User: An arginine at the start of a helix juts from this site on a RelE/ParE family toxin from Salinisphaera, part of a type II toxin-antitoxin system.

Target sequence: MIYNVYLRRAAERDVVEAQQWYEQQQAGLAAEFNAEFNALMDRLAEAPFLYPQKYRGVRRAVLRRFPFLIWYQVQESRITILACTHGKANPIKLPSRLR

Starting nanobody: QVQLVESGGRLVQTGGSLRLSCAASGDISSIRIIGWFRQAPGKEREFVAAIYWGIGNAYYADSVAGRFTISRDNAKNTVALQMNSLKPEDTAIYYCAADVSDDDDIRYQYWGQGTQVTVSS

In silico complex, binder last:
């Protein structure tokens, strides 16, 4: 792993909220969501430029099994996760989340 | 109101391995990040590794990347630091610290008393 991955507080809350929602739907589903999220973090740490920019230096990755988008920036040797949003989330609010 | 207790520090030879443990108690639900820091004699305290408590994502100082692994034991409210390929320059007092901040700053408000790791040549 070459890059460290950090989460903004708002992104941490996004992930925890998704975990809680999935666990209420089915026991064990939060663990599956978390495993896929962390596998994506590992992939980003090895290949930070794998996903193209979508908005002024912000890149967008996708989870495979869950309809969530991961918004991130790469700066020097650091990856910052800005948001973890549902694919149907209102796009108008997204720029305020990404600053 | 978080209490942290480190354990596992001891004397090991260069190239050896050691596992440190940090037990958390008190207001566990407030913990955002658990980190390991170290301080060698006459030097400033430096960051080693950290893990997001609720998520499990981890990050490392360049000096230990690839050699150290931080992990959380879900059943015991503990965080471990597995230290492999130890070098004399890893000799230090290792501190566990907890961040409970509610913003983007990481401030580590709570600290353990430390555990000594000594790596002999």
């Amino acid at each position: 792993m070459i890059y460290n991955v950090y989460l903004r507080r708002a992104a941490e809350r996004d992930v925890v909220e998704a975990q809680q929602w999935y666990e209420q739907q089915q026991a064990g589903l939060a663990a599956e969501f978390n495993a896929e999220f962390n596998a994506l973090m590992d992939r980003l740490a090895e290949a930070p430029f794998l996903y193209p920019q979508k908005y002024r230096g912000v890149r967008r990755a996708v989870l495979r099994r869950f309809p969530f988008l991961i918004w991130y920036q790469v700066q020097e040797s650091r990856i910052t996760i800005l948001a973890c949003t549902h694919g149907k989330a209102n796009p108008i609010k997204l720029p305020s989340r990404l600053r | 109101q978080v209490q942290l207790v480190e354990s596992g520090g001891r004397l090991v030879q260069t190239g050896g391995s050691l596992r440190l443990s940090c037990a958390a108690s008190g207001d566990i639900s407030s913990i955002r990040i658990i980190g390991w820091f170290r301080q060698a004699p006459g030097k400033e305290r430096e960051f080693v590794a950290a893990i997001y408590w609720g998520i499990g994502n981890a990050y490392y100082a360049d000096s230990v990347a690839g050699r150290f692994t931080i992990s959380r034991d879900n059943a015991k409210n503990t965080v471990a630091l597995q230290m492999n390929s130890l070098k004399p320059e890893d000799t230090a007092i290792y501190y566990c610290a907890a961040d409970v901040s509610d913003d983007d700053d990481i401030r580590y408000q709570y600290w353990g008393q430390g555990t000594q790791v000594t790596v002999s040549s």

How do they meet?

Reply: Every structure and binding outcome here is predicted, and none is measured. With each chain numbered sequentially, that arginine is the target's Arg9. The nanobody's CDR1 and CDR3 gather around it, while CDR2 lies along the target's strand from Asn4 to Leu7 and reaches the neighboring helices.

User: What about lysine in place of the binder's Asn57, with glycine in place of Tyr59?

Reply: Asn57 hydrogen-bonds to the target's Val5 backbone and touches Leu7, while Tyr59 rests on its Asn4 and Tyr6. The mutant is a poorer predicted binder. Lys57 reaches the target's Met41 and Asp42, but Gly59 has no steady contact and the binder's Tyr60 loses its bond to Asn4. A looser hold on the strand probably outweighs the new salt bridge.

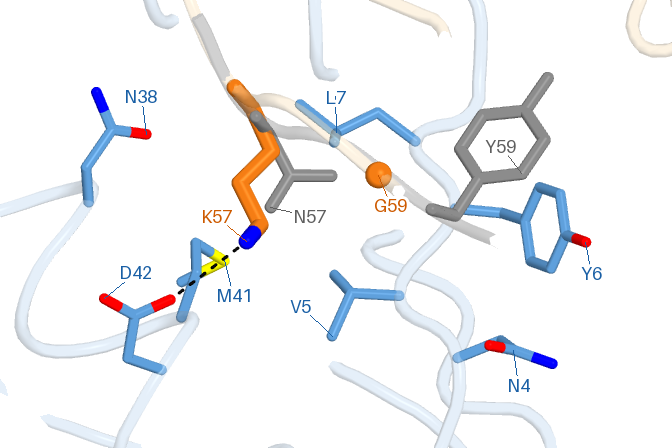
Lysine in place of Asn57 and glycine in place of Tyr59, with old side chains gray, new ones orange and target residues, including Tyr6 and Asp42, blue. Throughout, dashed lines are the polar contacts of just the one model drawn; the description keeps to bonds found in a majority of the models.

User: And glutamine in place of Gly56, with threonine in place of Asn57?

Reply: Gly56 grazes the target's Asn38, and Asn57 holds its Val5 and Leu7. Predicted affinity is higher, so this becomes the parent sequence. Thr57 packs against Val5 and Leu7 and hydrogen-bonds to Asn38, while Gln56 only brushes the target. Threonine's methyl and hydroxyl seem suited to this mixed surface, though neither replacement is tested alone.

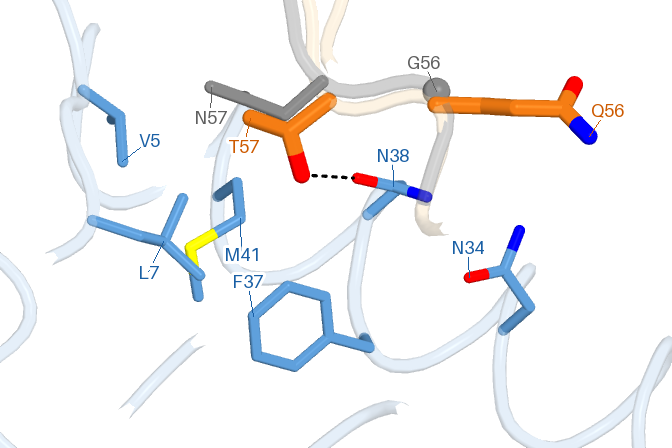
Glutamine in place of Gly56 and threonine in place of Asn57, near the target's Val5, Leu7 and Asn38.

User: What does lysine in place of Tyr52 do?

Reply: Tyr52 lies against the target's Tyr6, Leu7 and Glu12 and hydrogen-bonds to the Leu7 backbone. This mutant underperforms badly in silico, with no reliable docking. A flexible, charged chain presumably cannot stand in for the ring and its hydroxyl.

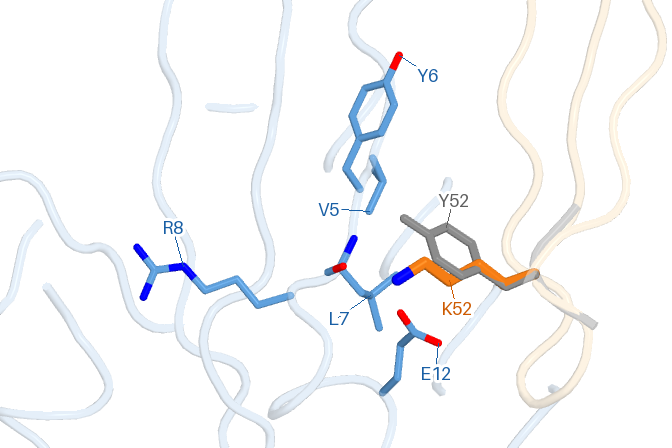
Lysine in place of Tyr52, overlaid on the parent's pose by the target's Tyr6, Leu7 and Glu12.

User: How about glutamate in place of Thr57, with arginine in place of Ser101?

Reply: Thr57 contacts the target's Val5, Leu7 and Asn38, and Ser101 skims its Arg9. Predicted affinity is far lower, and the complex cannot be placed with confidence. Glu57 may bring charge against hydrophobic residues, or Arg101 may repel Arg9.

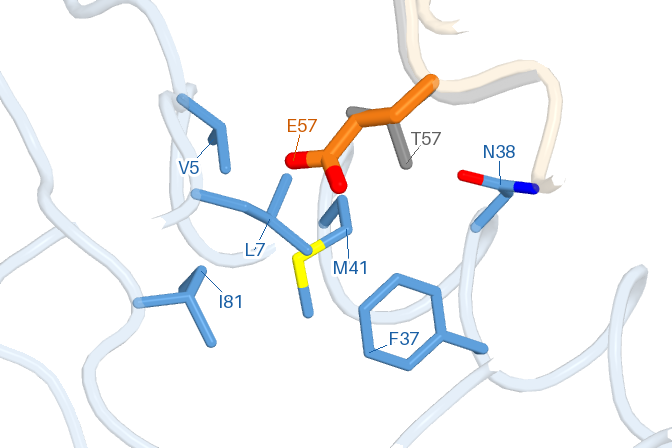
Glutamate in place of Thr57, overlaid on the parent's pose by the target's Val5, Leu7 and Met41.

User: And arginine in place of Thr57?

Reply: Giving up the threonine that spans the target's Val5, Leu7 and Asn38 makes a poorer predicted binder. Arg57 bonds to Asn38, lies on Met41 and pairs with Asp42, but the binder's Tyr52, Tyr59 and Tyr60 each lose contact with part of the strand. As with lysine, reaching Asp42 seems to cost strand contacts.

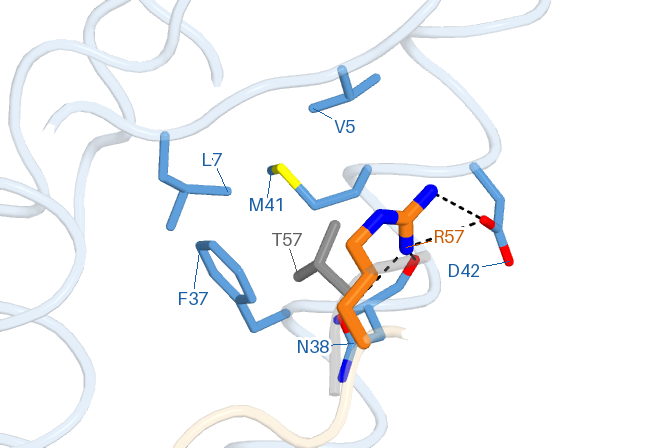
Arginine in place of Thr57, near the target's Asn38, Met41 and Asp42.

User: What happens with methionine in place of Arg32?

Reply: Arg32 forms a salt bridge with the target's Glu12, bonds to its Leu7 backbone and lies against Arg9 despite their like charges. The mutant is a much poorer predicted binder, and its placement is uncertain. Methionine offers length but probably cannot make up for the lost polar bonds.

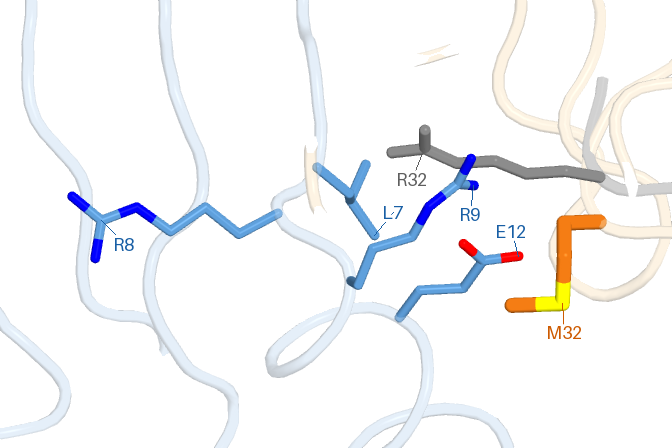
Methionine in place of Arg32, near the target's Leu7, Arg9 and Glu12.

User: What about tyrosine in place of Asp104?

Reply: Asp104 sits against the target's Arg8 and hydrogen-bonds to the Arg9 backbone. Predicted affinity is much lower, with no trustworthy pose. A small acid likely suits the start of this arginine-rich helix, where backbone NH groups are exposed, better than a bulky ring.

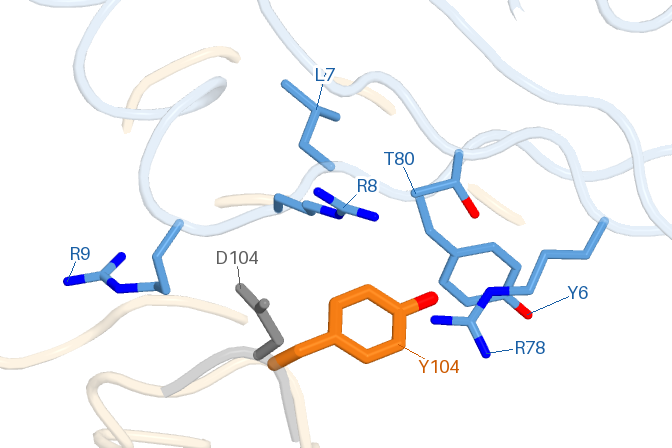
Tyrosine in place of Asp104, overlaid on the parent's pose by the target's Arg8 and Arg9.

User: And phenylalanine in place of Tyr52?

Reply: This keeps the ring that meets the target's Tyr6, Leu7 and Glu12 and removes the hydroxyl. In silico, the mutant underperforms by a wide margin and finds no convincing fit. That suggests the hydrogen bond to the Leu7 backbone is central.

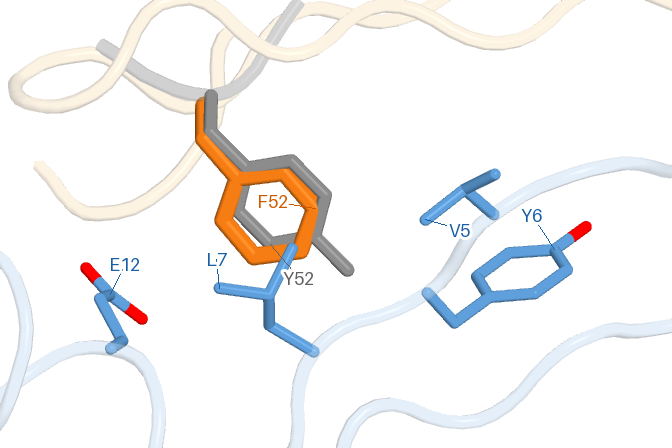
Phenylalanine in place of Tyr52, near the target's Tyr6, Leu7 and Glu12.

User: How does aspartate in place of Ser101 fare?

Reply: Ser101 makes only glancing contact with the target's Arg9. The result is a far poorer predicted binder. Asp101 stays just as marginal, and the binder's Ile55 loses a backbone bond to the target's Asn34. These contacts do not explain so large a drop.

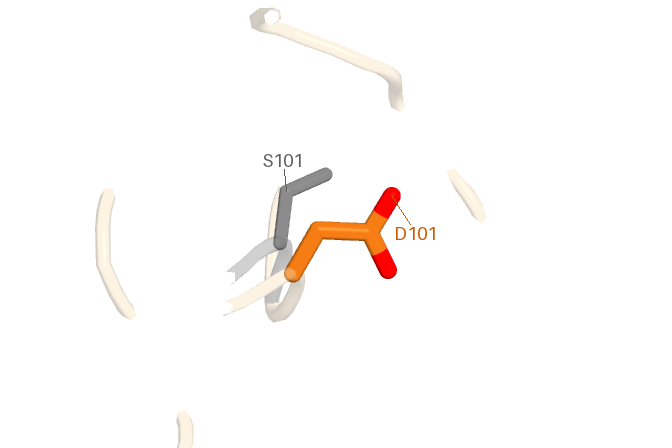
Aspartate in place of Ser101, with no target residue close enough to draw.

User: What about valine in place of Ile55?

Reply: Ile55 nestles against the target's Leu7 and Val15, and its backbone bonds to Asn34 and Asn38. The mutant outperforms in silico and becomes the parent sequence. Val55 keeps all of this except the Asn34 bond. A branched hydrophobic side chain suits the patch, but the contacts show no clear reason for the gain.

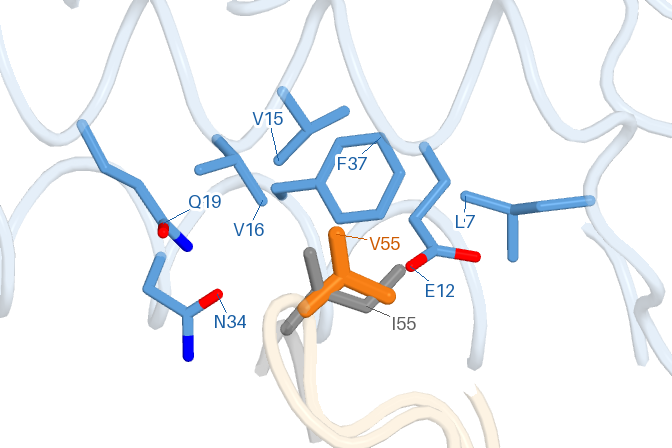
Valine in place of Ile55, near the target's Leu7, Val15 and Asn34.

User: And lysine in place of Arg32, with glutamate in place of Asp102?

Reply: Arg32 pairs with the target's Glu12 and lies on Arg9, which Asp102 only grazes in this parent sequence. Predicted affinity is far lower, and no dependable pose emerges. Both charges are preserved, so shape or reach probably matters, though either replacement could be responsible.

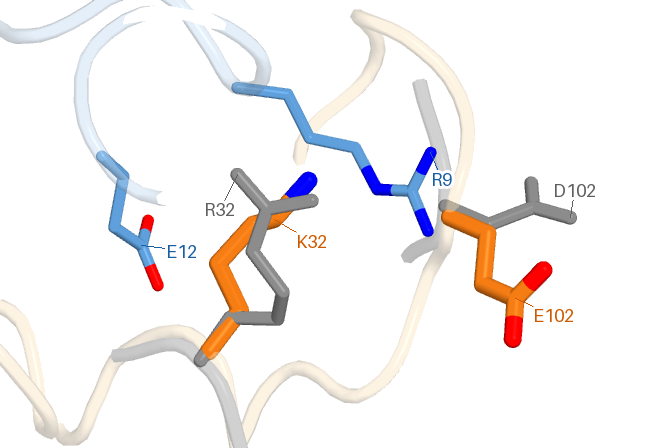
Lysine in place of Arg32 and glutamate in place of Asp102, overlaid on the parent's pose by the target's Arg9 and Glu12.

User: What does glutamate in place of Arg32 do?

Reply: It reverses the charge that faces the target's Arg9 and Glu12. The mutant underperforms severely in silico, without a credible docking. Any attraction to Arg9 apparently cannot offset trading a salt bridge with Glu12 for repulsion.

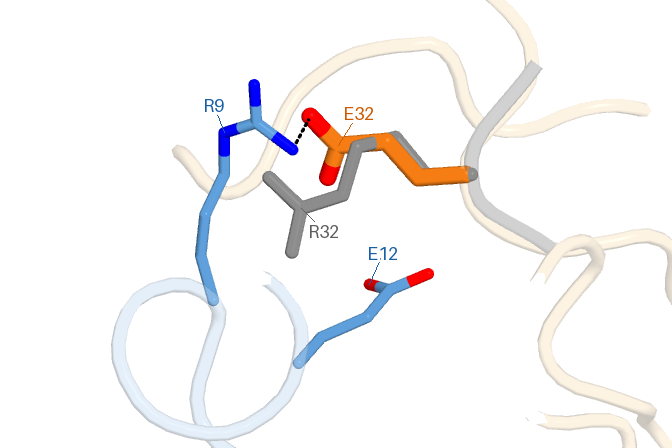
Glutamate in place of Arg32, near the target's Arg9 and Glu12.

User: How about glutamine in place of Tyr59?

Reply: Tyr59 covers the target's Asn4 and Tyr6. This is a better predicted binder, and it is carried forward as the parent sequence. Gln59 keeps that packing and hydrogen-bonds to the Val5 backbone. The binder's Asp62 also gains a bond to the target's Ile2 backbone, and its Ile106 meets Tyr6. The slimmer amide may let the nanobody settle closer along the strand.

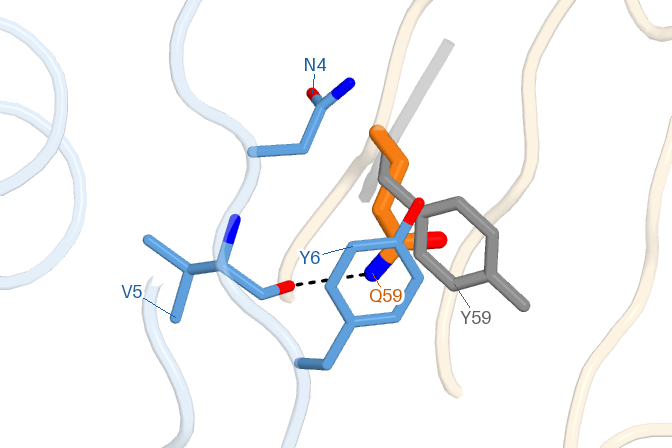
Glutamine in place of Tyr59, near the target's Asn4, Val5 and Tyr6.

User: And asparagine in place of Tyr52?

Reply: Tyr52 still contacts the target's Tyr6, Leu7 and Glu12. With the replacement, predicted affinity is much lower. Asn52 bonds to Glu12 but loses the strand, and the binder's contacts with the target's Ile2 vanish, as does Ile106's with Tyr6. Asparagine seems too short to do tyrosine's job.

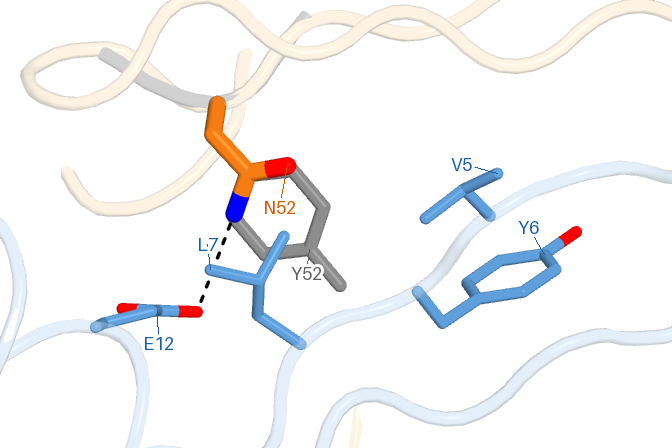
Asparagine in place of Tyr52, near the target's Tyr6, Leu7 and Glu12.

User: What about threonine in place of Arg32, with glycine in place of Val55?

Reply: Arg32 engages the target's Leu7, Arg9 and Glu12, and Val55 rests on its Leu7 and Val15. The mutant is a far poorer predicted binder, with no well-defined pose. Losing the salt bridge could be enough, so glycine's share is unknown.

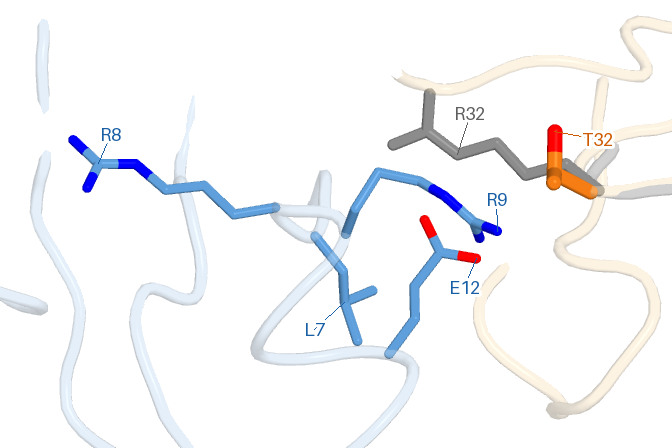
Threonine in place of Arg32, overlaid on the parent's pose by the target's Leu7, Arg9 and Glu12.

User: And isoleucine in place of Val55?

Reply: Val55 touches the target's Leu7 and Val15 and bonds through its backbone to Asn38. Predicted affinity is about the same, and the parent sequence keeps valine. Ile55 gains the target's Glu12, Phe37 and Asn34, while both it and Thr57 lose Leu7. These changes may cancel, so valine's earlier advantage seems to depend on context.

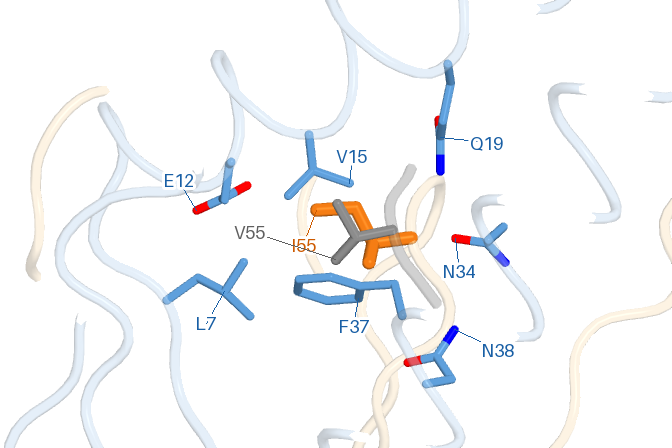
Isoleucine in place of Val55, near the target's Glu12, Val15 and Phe37.

User: Which design is best overall?

Reply: The one carrying Val55, Gln56, Thr57 and Gln59. It is a far better predicted binder than the start, with a confidently modelled interface.

Final sequence: QVQLVESGGRLVQTGGSLRLSCAASGDISSIRIIGWFRQAPGKEREFVAAIYWGVQTAQYADSVAGRFTISRDNAKNTVALQMNSLKPEDTAIYYCAADVSDDDDIRYQYWGQGTQVTVSS

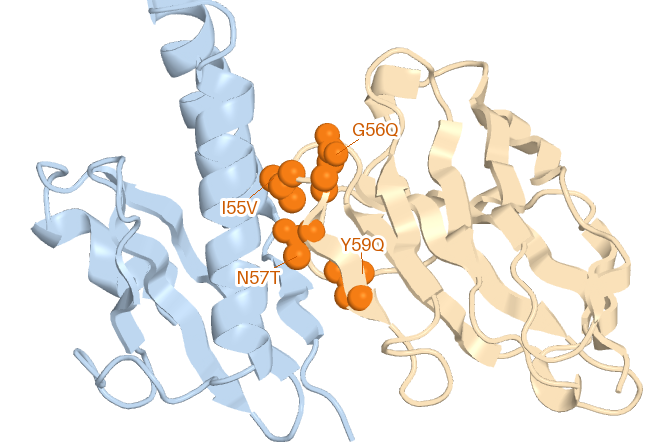
The final complex, with the target pale blue, the binder pale orange and side chains that differ from the start as orange spheres.

User: What does this target want from a binder?

Reply: The predictions favor keeping the binder's Arg32 against the target's Glu12, and Tyr52, with both ring and hydroxyl, against Leu7. They also favor a small acid at 104 by the Arg9 backbone, and the final model pairs Asp102 with the target's Arg9 and Arg13.

In CDR2, they favor valine or isoleucine at 55 beside the target's Val15, compact threonine at 57 between the strand and Asn38, and glutamine at 59 bonding to the Val5 backbone. They disfavor long charged side chains at 57, added charge at 101 and bulk at 104. Holding the target's strand appears to matter more than gaining a salt bridge with its Asp42.